The binder covers a largely helical, acid-rich surface on a helix-turn-helix transcriptional regulator from Ruminococcus, where charged side chains lie among small hydrophobic patches and exposed backbone. It is an antibody Fv, numbered sequentially along each chain. The structures and binding effects described here are plausible, but all are computed and none is measured.

Target sequence: MDEITKRQVTIMKKRRKEMGFTQGDIAEEAGITLQQYQNFEYGRRKIANCSTILALRICAALELDPYELVFENGRDFIKRIRDGLK

Starting design: VH: QVQLQESGPGLVKPSETLSLTCTVSGGSSGRFLWSWIRQPPGKGLEWIGYITSLLLTNYNPSLKSRVTISVDTAKNQFSLNLNSVTAADTAVYYCARIPLYGELQSGSEDGKAVWGQGTPVTVSS VL: DIVMTQSPLSLPVTPGEPASMSCRSSQSLLLGDGVSPLDWYLQKPGQSPQLLIYLASNRASGVSDRFSGSGSGTNFTLKISRVEAEDVGVYYCMQRYNGTHTFGPGTKVDIK

Here is the predicted structure of the unmutated complex.
């Protein structure tokens, strides 16, 4: 499993458990099947490789910033652009 | 306290559309399945469907071709339309706020399951 | 489609004694987290259903500790440790495993 996929699995599982939701809860709210959700949380499918709307629905259900799942550095490149204008 | 109240006609003619509205009073944040359930006279409960907080719907496969659930957020209402009704659609119709399990596990008053009192609907000529 | 069955369909009870009823699903309800999304509702005569148990074994807020749920996968049990007259009604199990919800046919609890 590559580093982006390891990050995805870790972040998704940790966030879901912190909120106290089941995998079924996330699937129900995001309008997808349990198996579809599990493919992401088990690292069989990447958030970066699915449709934008599906990625956004899953991230909304997990209360996650999609940048944290798609990029290794999350939103750090935005901070660097903002701060580096000096 | 959150309260749910069903409203709509109690009598609907065969082949017409049954339209019901659930008015939600009292406020809370949280994650819910805004659901419709019915109970034919003397029979058990039958799930019709829900709309999620992300406005995504899921319906009972046996009713899916005839059912639409929608939300009016400005009025704090969600609604049921059931097309082409027959006598078999005669039932008490309930609306319900069904929490995600994470809401129930929090133990908060805002995370409870809440049902309306039910509204009887008869389909008859 | 997941089919839910309940037994017995009618359960005469004596106040003060324990009672037990079962619910079975046509396929496993076990999630990857080891929990089963199986809920129990009570509908008292003339009332709306009320949630008693969620995720097979957790009591909903405000529910008497006389009620307990157990089971996993395909077989689930609801127990009342000491029946009271107010426990009369129909008990429904409901699955919410894969986006759709299905109620069982109900167990009607009456005083003997």
């Amino acid at each position: 499993m590559d580093e982006i996929t390891k990050r995805q699995v870790t972040i998704m599982k940790k966030r879901r458990k912190e909120m106290g939701f089941t995998q079924g809860d996330i699937a129900e709210e995001a309008g997808i099947t349990l198996q579809q959700y599990q493919n992401f949380e088990y690292g069989r499918r990447k958030i970066a490789n699915c449709s934008t709307i599906l990625a956004l629905r899953i991230c909304a259900a997990l209360e996650l910033d999609p940048y944290e799942l798609v990029f290794e550095n999350g939103r750090d490149f935005i901070k660097r652009i903002r701060d580096g204008l000096k | 306290q959150v309260q749910l109240q069903e409203s709509g006609p109690g009598l609907v003619k065969p082949s017409e559309t049954l339209s019901l509205t659930c008015t939600v009073s009292g406020g809370s944040s949280g994650r819910f399945l805004w659901s419709w359930i019915r109970q034919p006279p003397g029979k058990g409960l039958e799930w019709i469907g829900y709309i999620t907080s992300l406005l995504l719907t899921n319906y009972n496969p046996s009713l899916k071709s005839r059912v639409t659930i929608s939300v009016d957020t400005a009025k704090n209402q969600f609604s049921l339309n059931l097309n082409s009704v027959t006598a078999a659609d005669t039932a008490v119709y309930y609306c319900a706020r069904i929490p995600l399990y994470g809401e129930l596990q929090s133990g908060s008053e805002d995370g409870k399951a809440v049902w309306g009192q039910g509204t009887p609907v008869t389909v008859s000529s | 489609d997941i089919v839910m069955t309940q037994s017995p369909l009618s359960l005469p009870v004596t106040p003060g004694e324990p009672a037990s009823m079962s619910c079975r699903s046509s396929q496993s309800l076990l999630l990857g987290d080891g929990v089963s999304p199986l809920d129990w509702y009570l509908q008292k005569p003339g009332q709306s259903p009320q949630l008693l148990i969620y995720l097979a074994s957790n009591r909903a807020s405000g529910v008497s500790d006389r009620f307990s749920g157990s089971g996993s996968g395909t077989n689930f049990t609801l127990k009342i440790s000491r029946v009271e007259a107010e426990d009369v009604g129909v008990y429904y199990c409901m699955q919410r495993y894969n986006g759709t919800h299905t109620f069982g046919p109900g167990t009607k609890v009456d005083i003997k």

At the start, CDR-H3 lies over the target's Phe21, Thr22 and Asp25, while CDR-H1 and CDR-H2 gather around its Glu29. The light chain meets the target's Glu28 and Leu34.

## Step 1: heavy-chain Gln105

Aspartate in place of heavy-chain Gln105, in CDR-H3, leaves the prediction about level with the starting design and is not kept. The glutamine only grazes the target's Gly20, and the shorter aspartate finds no lasting partner. Elsewhere, heavy-chain Tyr50 gains a hydrogen bond to the target's backbone while heavy-chain Thr52 and light-chain Asn98 lose theirs, with no apparent net effect.

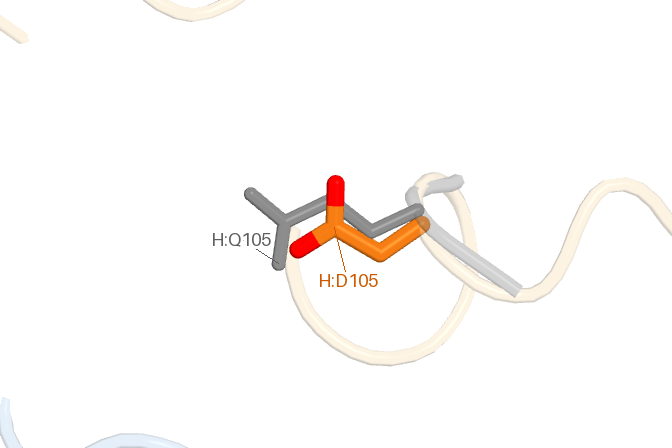
Aspartate (orange) in place of heavy-chain Gln105 (gray), with the old binder laid onto the new pose and no target residue (blue in other close-ups) near enough to draw. Only one of the repeated predictions is pictured each time, with dashes for its possible hydrogen bonds; the text goes by what most predictions agree on, which may be fewer bonds.

## Step 2: heavy-chain Thr52

Lysine in place of heavy-chain Thr52, in CDR-H2, is predicted to diminish binding, so the starting design stays. The threonine rests against the target's Glu29 and hydrogen-bonds to its backbone. Lysine might seem a good match for an acidic surface, but its long side chain may not fit so close to the backbone. The modelled complex is too uncertain to confirm this.

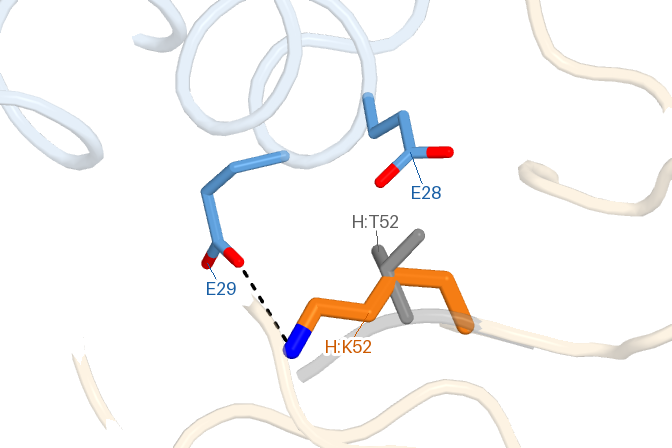
Lysine in place of heavy-chain Thr52, with the target's Glu28 and Glu29.

## Step 3: light-chain Tyr97

With arginine in place of light-chain Tyr97, in CDR-L3, the design performs about the same in silico, and the edit is dropped. Either side chain lies against the target's Leu34, so arginine's hydrocarbon stem can probably stand in for the ring. Light-chain Asn98 loses its hydrogen bond to that leucine's backbone at no evident cost.

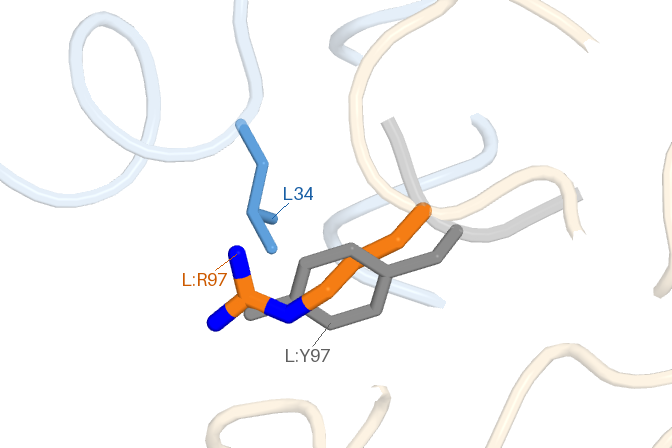
Arginine in place of light-chain Tyr97, with the target's Leu34.

## Step 4: light-chain Val35

Threonine in place of light-chain Val35, in CDR-L1, makes no appreciable difference to predicted binding, and valine stays. Neither residue holds a contact with the target, so the new hydroxyl, on a side chain of nearly the same shape, seems to have nothing to engage.

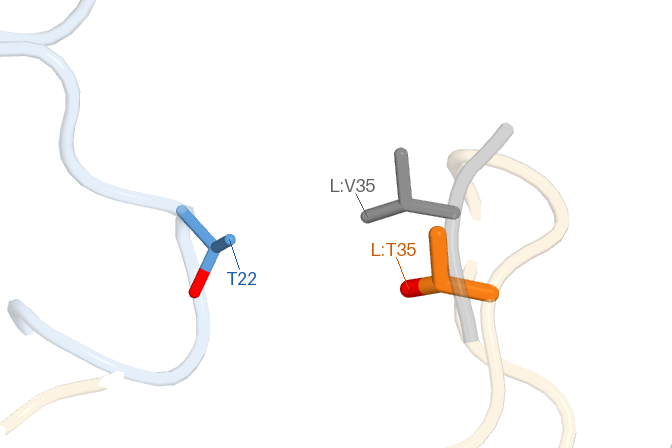
Threonine in place of light-chain Val35, with the target's Thr22.

## Step 5: light-chain Tyr97

Phenylalanine in place of light-chain Tyr97 comes out roughly even in the prediction and is not carried forward. The ring still leans on the target's Leu34 without its hydroxyl. Together with the arginine result, this suggests that the position supplies nonpolar contact and is flexible about its source.

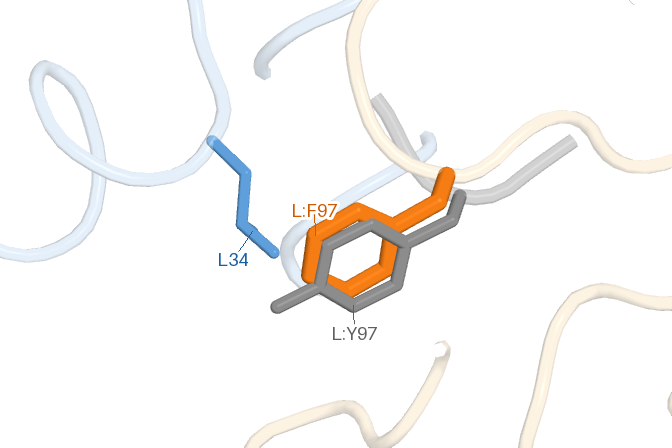
Phenylalanine in place of light-chain Tyr97, with the target's Leu34.

## Step 6: heavy-chain Thr52

Leucine in place of heavy-chain Thr52 underperforms the starting design in silico by a wide margin and is discarded. Leucine is bulkier than threonine, and its side chain cannot hydrogen-bond to the backbone of the target's Glu29. Both features may contribute, although there is no reliable structure of this variant to check.

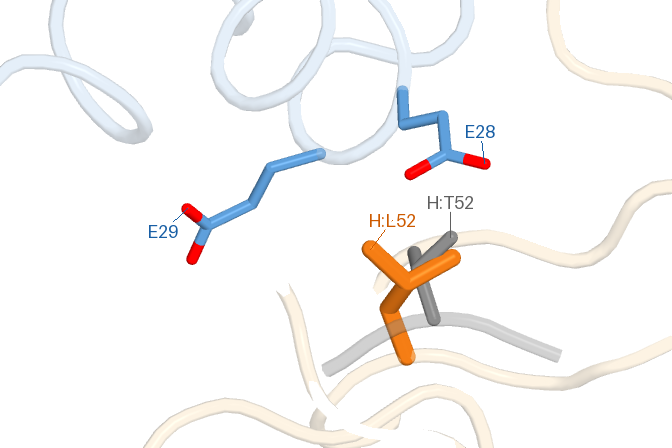
Leucine in place of heavy-chain Thr52, with the target's Glu28 and Glu29.

## Step 7: heavy-chain Thr52

Proline in place of heavy-chain Thr52 leaves predicted binding essentially unchanged, and the starting design remains the best design so far. Proline still touches the target's Glu29 but gives up threonine's hydrogen bond. The backbones of heavy-chain Ser53 and Leu54 now bond to that glutamate, while heavy-chain Arg31 loses its contact and salt bridge with it. Heavy-chain Leu56 also parts from the target's Ala30. The compact ring appears to fit, and the gains may offset the losses.

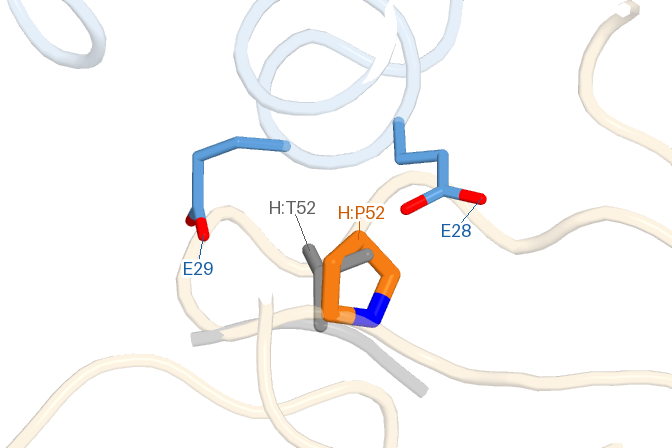
Proline in place of heavy-chain Thr52, with the target's Glu28 and Glu29.

## Step 8: light-chain Asp33

Glutamate in place of light-chain Asp33, in CDR-L1, is predicted to boost binding, and this becomes the best design so far. The aspartate only brushes the target's Arg16, Thr22 and Gln23, whereas glutamate forms salt bridges with the target's Arg16 and Lys17. Since the charge is the same, the extra methylene probably supplies the reach. The gain comes despite a nearby like charge, the target's Glu41.

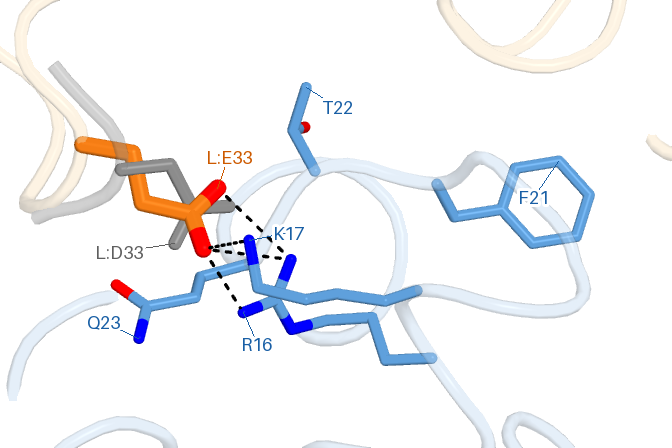
Glutamate in place of light-chain Asp33, with the target's Arg16, Lys17, Phe21, Thr22 and Gln23.

## Step 9: heavy-chain Thr52

Isoleucine in place of heavy-chain Thr52 comes out behind the best design so far in the prediction and is set aside. It keeps threonine's branched shape and its contact with the target's Glu29, but not the hydrogen bond. Heavy-chain Leu54 and Leu100 both lose contact with that glutamate, and the former also leaves the target's Ala61. The larger nonpolar group may be holding its neighbours off the surface.

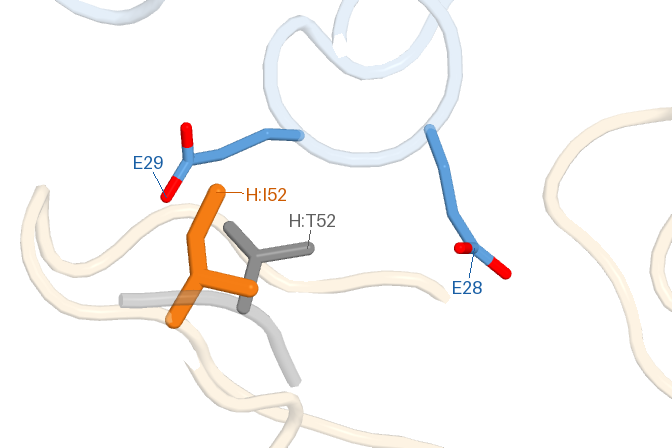
Isoleucine in place of heavy-chain Thr52, with the target's Glu28 and Glu29.

## Step 10: heavy-chain Thr52

Asparagine in place of heavy-chain Thr52 outperforms the best design so far in silico and is carried forward. Where threonine bonds to the backbone of the target's Glu29, the amide reaches the backbone of both Glu28 and Glu29. The site seems to be tight and polar: it tolerates compact proline, disfavors the larger lysine, leucine and isoleucine, and rewards a short side chain that bonds more fully to the backbone.

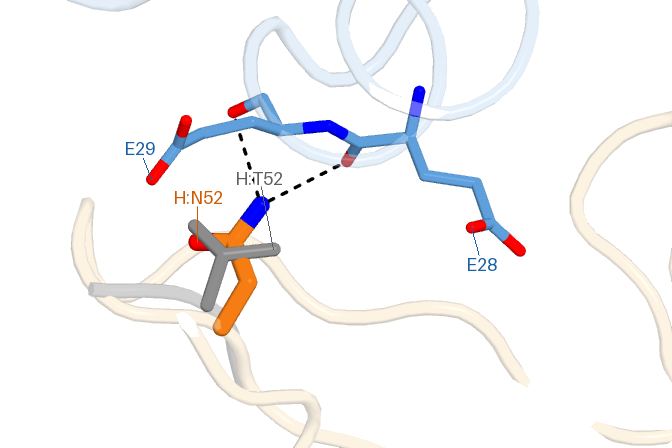
Asparagine in place of heavy-chain Thr52, with the target's Glu28 and Glu29.

## Step 11: light-chain Glu33

Tyrosine in place of light-chain Glu33 is predicted to diminish binding, so glutamate stays. The salt bridges with the target's Arg16 and Lys17 disappear, and the ring settles into no contact of its own. This basic patch appears to need negative charge as well as reach.

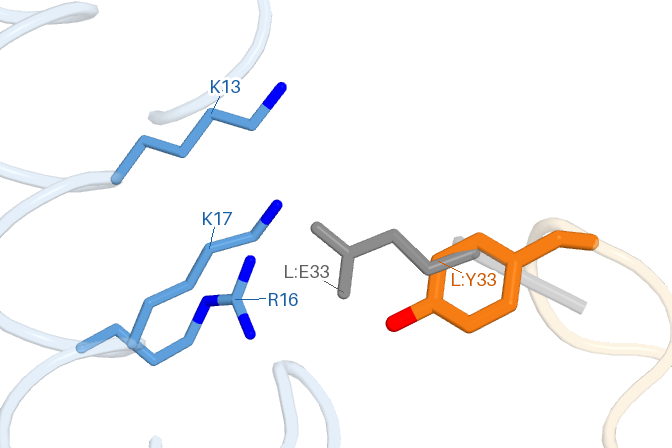
Tyrosine in place of light-chain Glu33, with the target's Lys13, Arg16 and Lys17.

## Step 12: heavy-chain Ser53

With tyrosine in place of heavy-chain Ser53, in CDR-H2, the design comes out far behind in the prediction, and serine is retained. The serine scarcely meets the target's Glu29, while tyrosine lies against it and hydrogen-bonds to the backbone of the target's Ala60. Heavy-chain Arg31 gains contact with the target's Glu63, and heavy-chain Leu54 loses contact with the target's Glu29. These changes do not explain so large a setback, though strain from fitting the ring is one possibility.

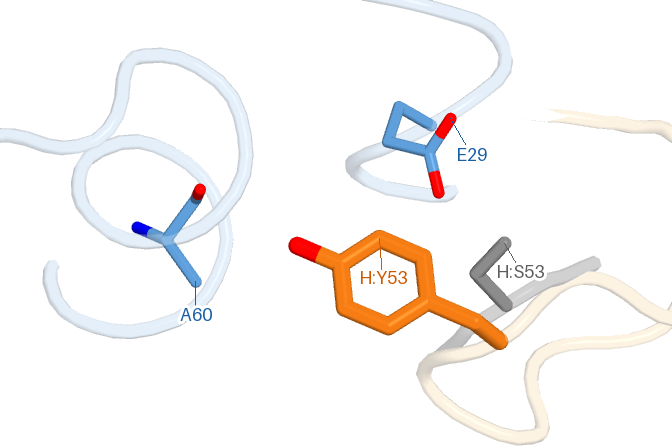
Tyrosine in place of heavy-chain Ser53, with the target's Glu29 and Ala60.

## Step 13: light-chain Gly32

Leucine in place of light-chain Gly32, in CDR-L1, underperforms in silico and is not kept. Glycine skims the target's Gln23, Gln38 and Tyr42. Leucine makes firmer contact with that tyrosine, but the adjacent light-chain Glu33 loses its salt bridge to the target's Lys17. Glycine's small size or backbone freedom may be what lets the loop position the glutamate.

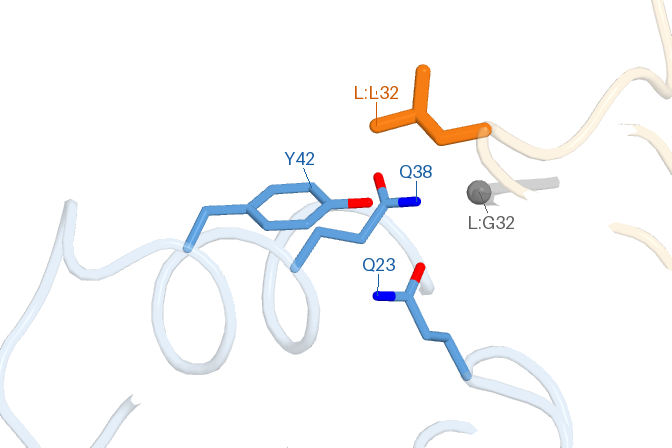
Leucine in place of light-chain Gly32, with the target's Gln23, Gln38 and Tyr42.

## Step 14: light-chain Leu31

Glutamate in place of light-chain Leu31, in CDR-L1, comes out ahead in the prediction and joins the best design so far. Leucine offers only nonpolar contact with the target's Leu34. Glutamate preserves that contact and adds a hydrogen bond to the backbone of the target's Gly24. That glycine lies near the start of a helix, where free backbone NH groups often suit a carboxylate, which may explain the gain. Heavy-chain Arg31 also settles against the target's Glu63.

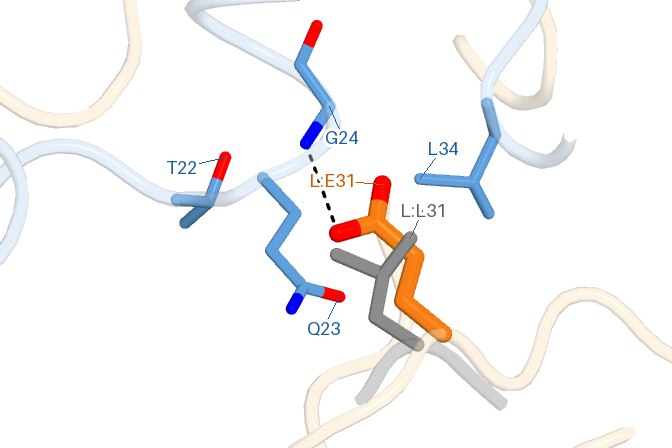
Glutamate in place of light-chain Leu31, with the target's Thr22, Gln23, Gly24 and Leu34.

## Step 15: light-chain Glu31

Isoleucine in place of light-chain Glu31 is predicted to diminish binding, and glutamate is retained. Contact with the target's Leu34 survives, but the hydrogen bond to its Gly24 does not. With both leucine and isoleucine trailing glutamate, the polar tip is the likely source of the advantage.

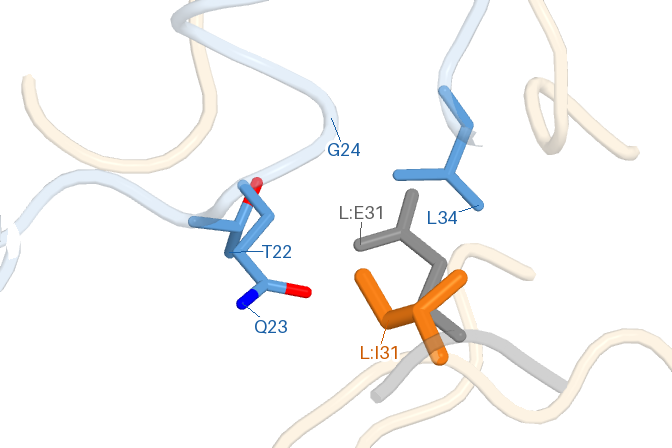
Isoleucine in place of light-chain Glu31, with the target's Thr22, Gln23, Gly24 and Leu34.

## What the predictions favor

The best design overall is the one from step 14, which comes out far ahead of the start in the prediction and has a confidently modelled interface. It carries asparagine in place of heavy-chain Thr52, and glutamate in place of both light-chain Leu31 and Asp33.

Final design: VH: QVQLQESGPGLVKPSETLSLTCTVSGGSSGRFLWSWIRQPPGKGLEWIGYINSLLLTNYNPSLKSRVTISVDTAKNQFSLNLNSVTAADTAVYYCARIPLYGELQSGSEDGKAVWGQGTPVTVSS VL: DIVMTQSPLSLPVTPGEPASMSCRSSQSLLEGEGVSPLDWYLQKPGQSPQLLIYLASNRASGVSDRFSGSGSGTNFTLKISRVEAEDVGVYYCMQRYNGTHTFGPGTKVDIK

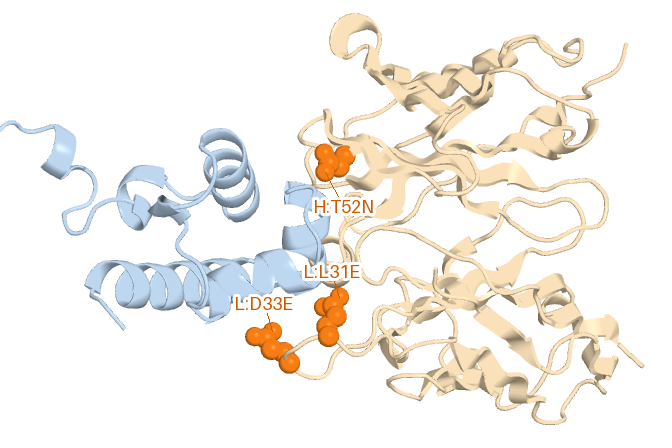
The whole final complex, with the target pale blue, the binder pale orange and the side chains that differ from the start as orange spheres.

Much of the modelled interface rests on residues that no step edits, so their individual worth is untested. Heavy-chain Arg31 pairs with the target's Glu63, and heavy-chain Leu54, Leu56 and Leu100 provide nonpolar cover around its Phe21, Glu29 and Ala30. The backbones of heavy-chain Tyr101 and Gly102 bond to the target's Asp25, while light-chain Arg96 and His101 hold its Glu28.

Around this core, the predictions favor polar side chains sized to reach a specific partner. Heavy-chain position 52 does best with a short amide that bonds to the backbone of the target's Glu28 and Glu29. Light-chain position 33 favors an acid long enough to reach the target's Arg16 and Lys17, and light-chain position 31 a glutamate that bonds to the target's Gly24 while touching its Leu34. Light-chain position 97 accepts tyrosine, phenylalanine or arginine about equally.

The predictions disfavor long or bulky side chains at heavy-chain position 52, added bulk at heavy-chain Ser53 or light-chain Gly32, and hydrophobic or aromatic replacements for the CDR-L1 glutamates.